The target is a bacterial Ig-like domain-containing protein from the Chryseobacterium group, possibly just one domain of it.

Target sequence: MRSLLLLLLTISYGCNKKLNPTNPSVNKYTMNENVLNRSEKTEVVLKISPKIFNYSDSKKEGTYKLINNTENQILYSSDFIIEKFNDEKWLKQALDPKLVFGEINYSLEKKTSKSYPLFLITFMKNKQLEKGLYRIGKKVWISENPKDVRYVYDEFLIE

Starting binder, a 65-residue minibinder: MEDKKKEIEELIQELEELAQSNNLFSDDALDMIMELVSGFKDDPDEQIDLLRRFIRFFRRKKEEQ

Structure prediction before any mutation:
Amino acid sequence: MRSLLLLLLTISYGCNKKLNPTNPSVNKYTMNENVLNRSEKTEVVLKISPKIFNYSDSKKEGTYKLINNTENQILYSSDFIIEKFNDEKWLKQALDPKLVFGEINYSLEKKTSKSYPLFLITFMKNKQLEKGLYRIGKKVWISENPKDVRYVYDEFLIE
Amino acid sequence: MEDKKKEIEELIQELEELAQSNNLFSDDALDMIMELVSGFKDDPDEQIDLLRRFIRFFRRKKEEQ
């Protein structure tokens, strides 16, 4: 168990270099129905609820759901990313520095999903979030191919 | 101090019972919550407040089932 986690951390150091896009022939084509179906079956999806938080709500308590539509187990930590859309860019928002996220200790089996609470105000360094467009992000690893690292996001609005 | 430690322990037990009865969240969601709460260990009043907020949240979600 501990050896697997060390291997994943070591591989993570190498994963940020470059994409290895060996599938350009996919441009060849032409099976629209198969492509749509395959896209759903190969995706890791993050969904937040609600999609709209009232600005005046002092607590902004919600949930997020991580959906593993792949054929592989995925791995992740309790960590997450909050970004605000500003001036055509996604800007990372600081989390509360008291939060300590452990190592990669969570897994999600193929073709399953898990849901977790999300307390936006509690988790942020700034306890008042401005109105605007945001997204929550999650980094996940494919267990059998740790170089296959994915960042998945879902957008939400504070208004 | 000892009174707050006892209250924290009672709130954790209540949260565990609510998490066991709630089908909306994953079986490891409690582990994630406890990881978060441990980060506030130097402020027992904040821990108590946070635990009470999680308990209220789980109750609300159970009622929505």

The site runs across the target's strands, taking in Glu61 to Thr63, Tyr106 and Lys114 to Phe119, and extends to a helical stretch at Thr122 and Phe123 and a loop from Asp96 to Gly102. The binder meets it with its second and third helices and the loops flanking the second. Every structure and binding effect here is computed rather than measured. Each round mutates the incumbent, the best binder so far.

## Round 1: positions 26 and 31

Aspartate in place of Ser26, with asparagine in place of Asp31, is expected to enhance affinity. Loop residue 26 stays against target Lys114 and trades a backbone hydrogen bond with target Ser115 for a salt bridge to that lysine. Asn31, in the second helix, sits more closely against target Tyr106. The new charge pair is the likeliest benefit, though the mutations are not separated. Both carry forward.

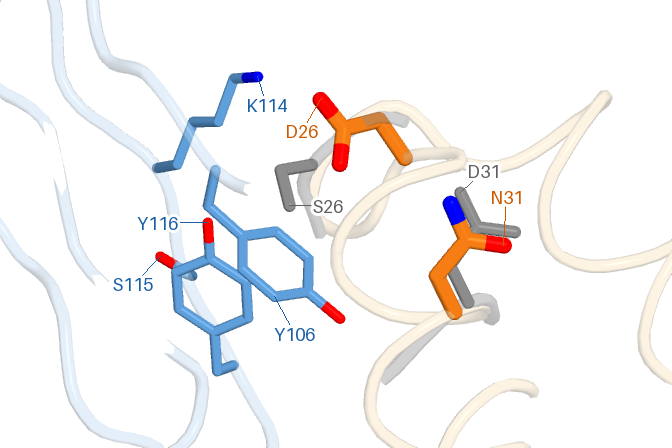
Asp26 and Asn31 near target Tyr106, Lys114 and Tyr116, with old side chains gray, new ones orange and target residues blue. Throughout, dashed lines are the polar contacts of just the one model drawn; the description keeps to bonds found in a majority of the models.

## Round 2: positions 22 and 53

With valine in place of Asn22 and glutamine in place of Arg53, predicted affinity is higher. Position 22 has no lasting contact either way. In the third helix, Gln53 keeps the hydrogen bond to target Thr122 and adds one to target Glu61, as an amide that both donates and accepts can. Elsewhere, binder Asp43 takes over target Lys98 from binder Glu46, which now pairs with target Lys127. Both mutations stay.

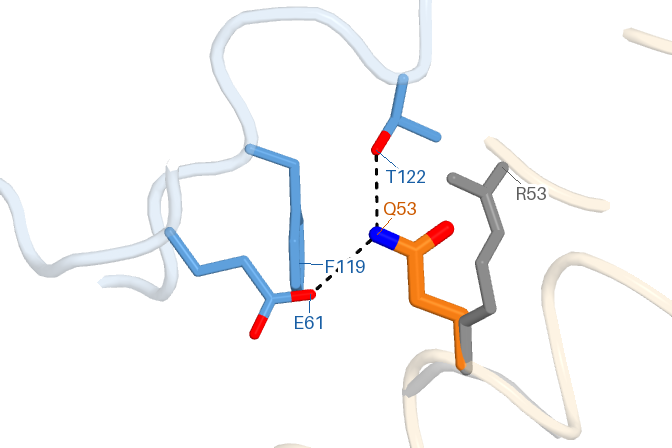
Glutamine in place of Arg53 near target Glu61 and Thr122, with the old binder laid onto the new pose.

## Round 3: positions 25 and 31

Valine in place of Phe25 and tryptophan in place of Asn31 come out far behind in the prediction. The phenyl ring lay across target Thr63, Ser115, Tyr116 and Pro117; valine holds none of them, probably for lack of reach. Trp31 finds target Leu8, Ile104 and Tyr106, but the pair is dropped.

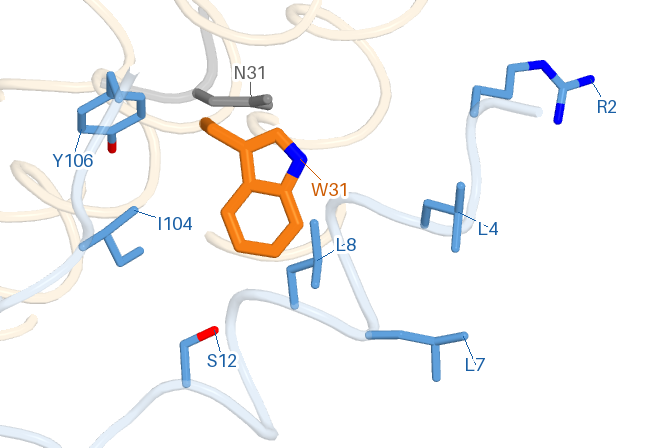
Tryptophan in place of Asn31 near target Leu8, Ile104 and Tyr106.

## Round 4: positions 24 and 40

Histidine in place of Leu24, together with arginine in place of Phe40, is expected to hurt. Histidine only grazes target Ser115, where leucine rested. Arg40 gains a salt bridge to target Asp96, but gives up the ring's contacts with target Leu99 and Phe123 and brings positive charge near target Lys127. That looks like a poor exchange for nonpolar packing, and the incumbent stands.

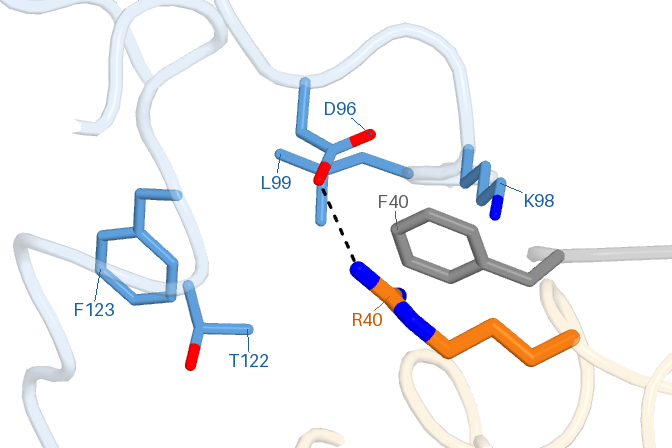
Arginine in place of Phe40 among target Asp96, Lys98, Leu99 and Phe123.

## Round 5: positions 33 and 60

The calculation favors serine in place of Ile33 with lysine in place of Arg60. Serine, in the second helix, nearly loses touch with target Pro117, and lysine, in the third, forfeits the salt bridge to target Glu61. Those losses do not explain a gain. Binder Leu50 and Gln53 now lie against target Phe119, and binder Asp28 against target Tyr116, so the interface may settle better overall. This becomes the incumbent.

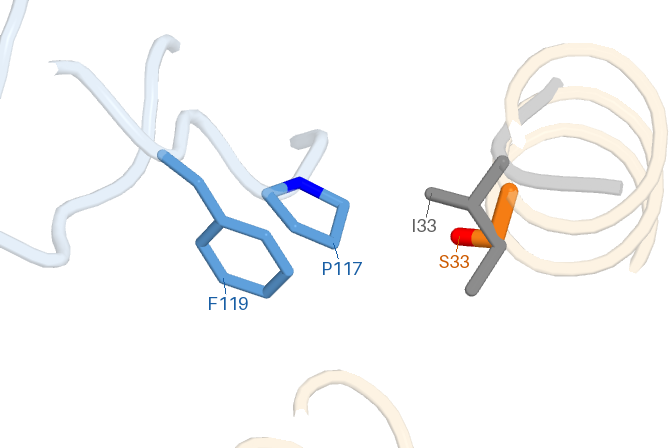
Serine in place of Ile33 beside target Pro117 and Phe119.

## Round 6: positions 16 and 54

Predicted affinity is much lower with phenylalanine in place of Glu16 and serine in place of Phe54. Phe16, in the first helix, finds no stable partner. Phe54, in the third, covered target Pro117 and Phe119, whereas serine only brushes the latter. Binder Phe25 also loses target Thr63 and Ser115, suggesting that removing one ring unsettles the other. Neither mutation is kept.

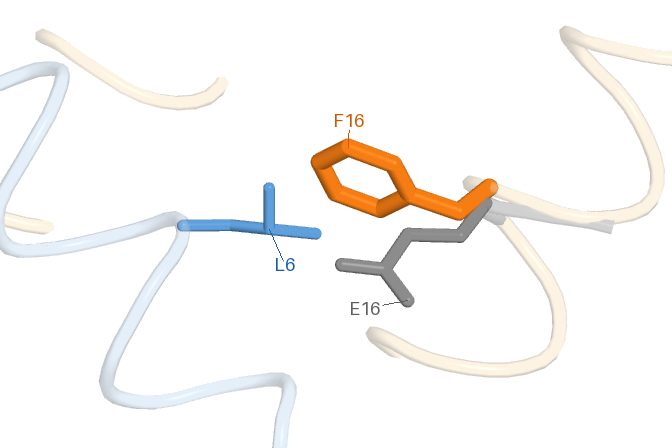
Phenylalanine in place of Glu16 near target Leu6, with the old binder laid onto the new pose.

## Round 7: positions 24 and 25

Glutamate in place of Leu24 and serine in place of Phe25 are strongly disfavored by the calculation. Both residues come away from the target strand around Ser115, and binder Asp26 no longer lies against target Lys114. Polar side chains apparently cannot hold this loop down as the nonpolar pair does. The incumbent remains.

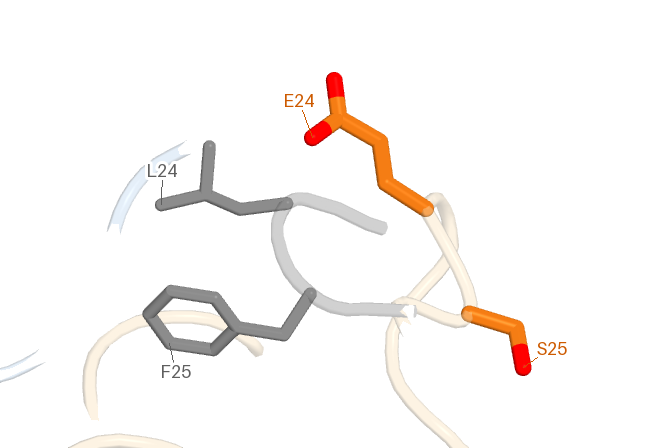
Glutamate and serine in place of Leu24 and Phe25, with the old binder laid onto the new pose and no target residue close enough to draw.

## Round 8: positions 31 and 54

Aspartate in place of Asn31, with tyrosine in place of Phe54, leaves predicted affinity about level. Residue 31 skims target Tyr106 in either form, and tyrosine preserves the aromatic contact with target Pro117 and Phe119. Since restoring Asp31 has no evident cost here, Asp26 may have mattered more in round 1. The incumbent is retained.

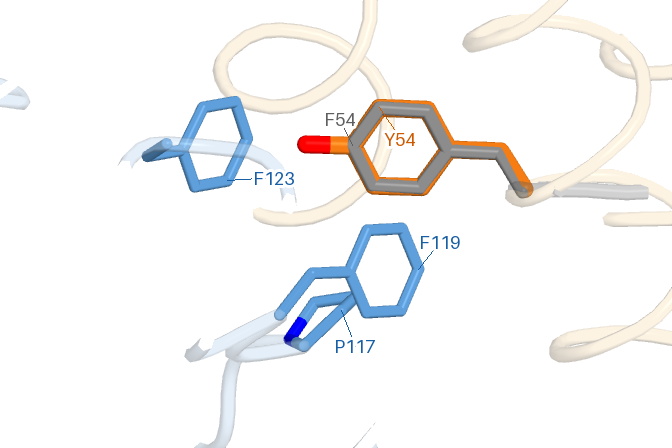
Tyrosine in place of Phe54 near target Pro117, Phe119 and Phe123.

## Round 9: positions 27 and 54

Methionine in place of Asp27 and isoleucine in place of Phe54 are expected to reduce affinity sharply. Position 27 stays clear of the target. Isoleucine keeps target Phe119 but loses Pro117, the pose shifts, and binder Leu24 and Phe25 leave target Ser115. Hydrophobicity without a flat ring seems insufficient at 54, and the pair is discarded.

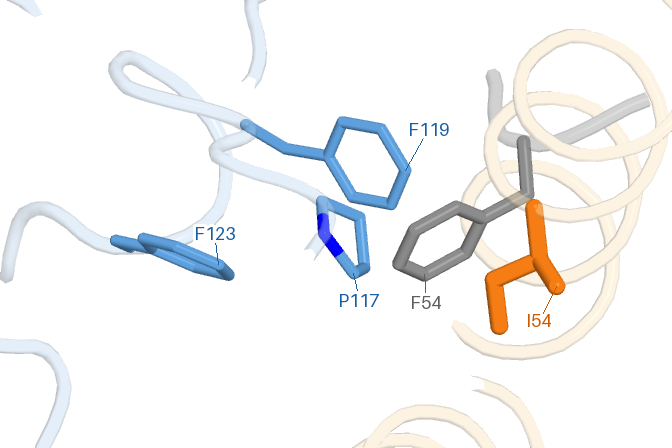
Isoleucine in place of Phe54 near target Pro117 and Phe119.

## Round 10: positions 25 and 39

Glutamine in place of Phe25, with phenylalanine in place of Gly39, falls far behind in the prediction. Glutamine keeps none of the ring's contacts. Phe39, in the second helix, lies against target Leu99, Val100 and Phe101, where glycine made a backbone hydrogen bond to Val100. Losing Phe25 could account for the result, so Phe39 is hard to judge. Neither is adopted.

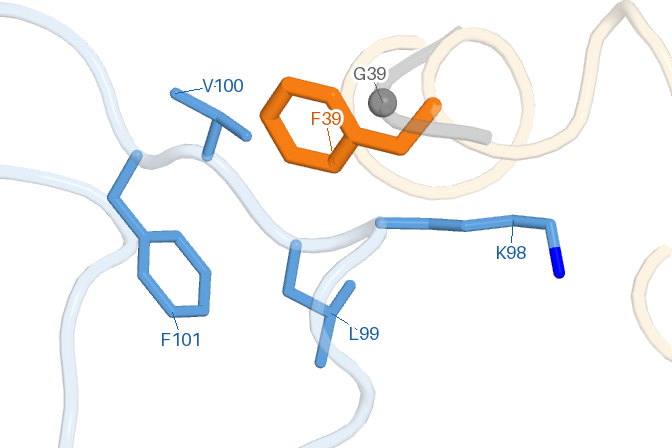
Phenylalanine in place of Gly39 beside target Leu99, Val100 and Phe101.

## Round 11: positions 25 and 53

The calculation strongly disfavors asparagine in place of Phe25 combined with arginine in place of Gln53. Arginine exchanges the hydrogen bonds to target Glu61 and Thr122 for a salt bridge to Glu61. Asn25 disengages, and binder Asp26 loses its salt bridge with target Lys114, which suggests that the ring helps position its neighbor. The incumbent holds.

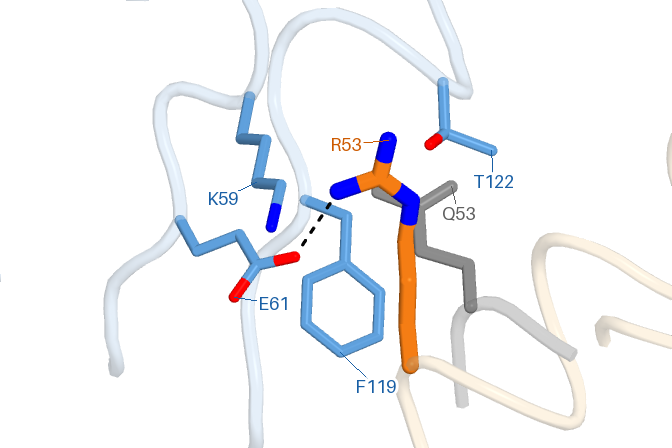
Arginine in place of Gln53 among target Lys59, Glu61, Phe119 and Thr122.

## Round 12: positions 31 and 54

Valine in place of Asn31 and valine in place of Phe54 give lower predicted affinity. Val31 makes firmer contact with target Tyr106, but Val54 reaches only target Phe119 and misses Pro117. As with isoleucine, the pose moves and binder Phe25 slips off target Thr63 and Ser115, again pointing to the missing ring at 54. Both are set aside.

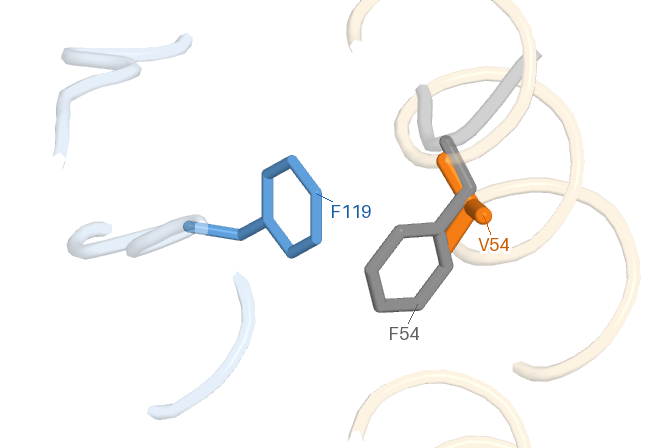
Valine in place of Phe54 near target Phe119, with the old binder laid onto the new pose.

## Round 13: positions 26 and 28

Asparagine in place of Asp26 and proline in place of Asp28 are expected to hurt badly. Both aspartates formed salt bridges with target Lys114. Asn26 loses contact, while Pro28 keeps target Tyr116 but loses Tyr106. Binder Asp27 picks up the lysine, apparently an inadequate substitute, and the original aspartates stay.

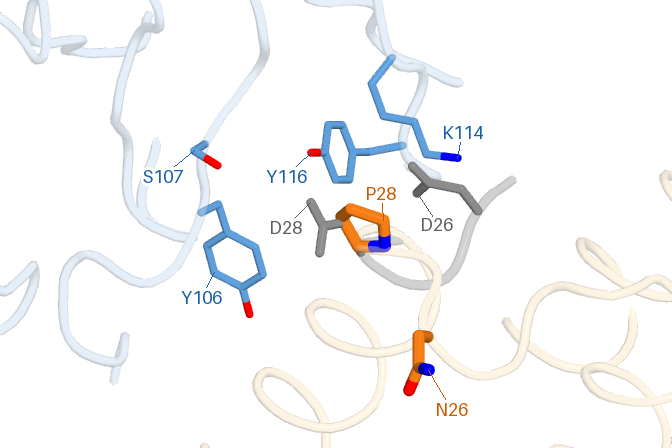
Asparagine and proline in place of Asp26 and Asp28 near target Tyr106, Lys114 and Tyr116.

## Round 14: positions 25 and 31

With leucine in place of Phe25 and isoleucine in place of Asn31, predicted affinity drops steeply. Ile31 rests on target Tyr106, but even the sizeable, nonpolar leucine fails to hold the ring's site. The pose shifts, and binder Phe57 leaves target Glu61 and Gly62. Position 25 seems to need aromatic shape, and the incumbent is unchanged.

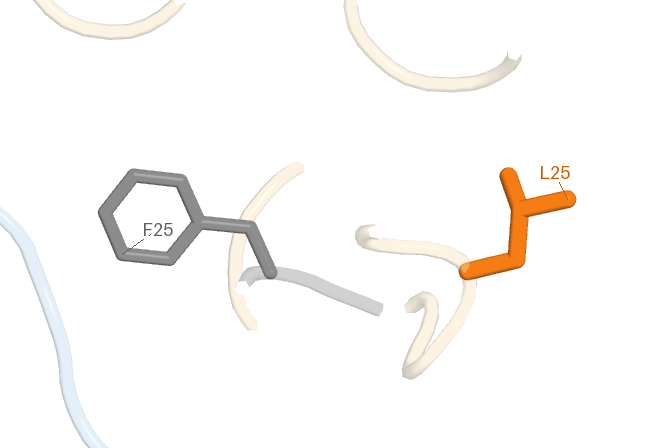
Leucine in place of Phe25, with the old binder laid onto the new pose and no target residue close enough to draw.

## Round 15: positions 31 and 58

Tyrosine in place of Asn31, alongside tryptophan in place of Phe58, comes out far behind in the calculation. Tyr31 contacts target Leu7 instead of Tyr106, while Trp58, in the third helix, retains target Pro117. Binder Leu24 and Phe25 lose target Ser115. Added bulk may displace that loop, but the contacts do not show which mutation is responsible. Neither carries forward.

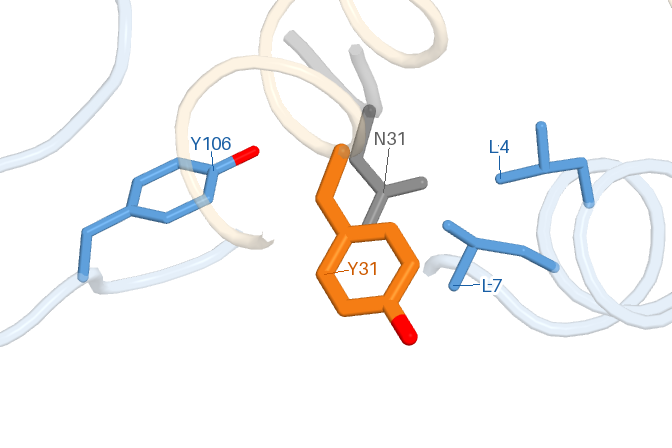
Tyrosine in place of Asn31 near target Leu4, Leu7 and Tyr106.

## Round 16: positions 54 and 57

Tyrosine in place of Phe54 with tryptophan in place of Phe57 is expected to reduce affinity. Tyr54 again preserves its contacts. Trp57 keeps target Pro117 and Phe119, hydrogen bonds to target Thr63 and the Gly62 backbone, and spreads onto target Ser115 and Tyr116. Binder Phe25 loses target Thr63 and Ser115. Because Tyr54 appeared tolerated in round 8, the likelier problem is the indole intruding on Phe25's space. The pair is not kept.

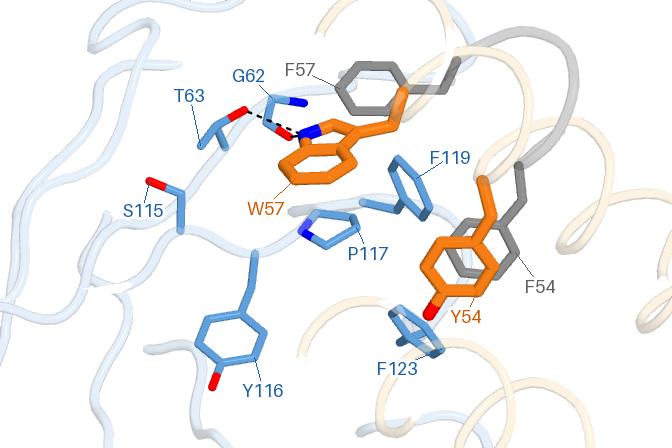
Tyrosine and tryptophan in place of Phe54 and Phe57 near target Thr63, Ser115, Pro117 and Phe119.

## What this target wants

The best design is the incumbent from round 5, carrying Val22, Asp26, Asn31, Ser33, Gln53 and Lys60. It comes out far ahead of the starting binder in the prediction, with a confidently modelled interface.

Final binder: MEDKKKEIEELIQELEELAQSVNLFDDDALNMSMELVSGFKDDPDEQIDLLRQFIRFFRKKKEEQ

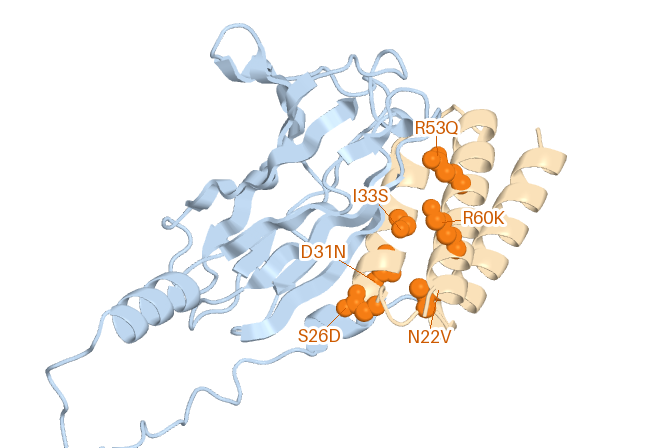
The final complex, with the target pale blue, the binder pale orange and side chains that differ from the start as orange spheres.

The predictions favor a cluster of binder aromatics around target Pro117 and Phe119: phenylalanine at 25, 57 and 58, and phenylalanine or tyrosine at 54. They also favor binder aspartates at 26 and 28 facing target Lys114, leucine at 24 against target Ser115, glutamine at 53 between target Glu61 and Thr122, and a nonpolar ring at 40 beside target Leu99. Binder Met32 and Glu35 engage target Ser78 and Tyr106 in the final model, but were never varied.

With the caution that mutations always came in pairs, the calculations argue against nonaromatic residues at binder positions 25 and 54, removing the acids at 26 and 28, and tryptophan at 57 or 58. New contacts from larger side chains at 31 or 39 never make up for disturbing the aromatic cluster in these predictions.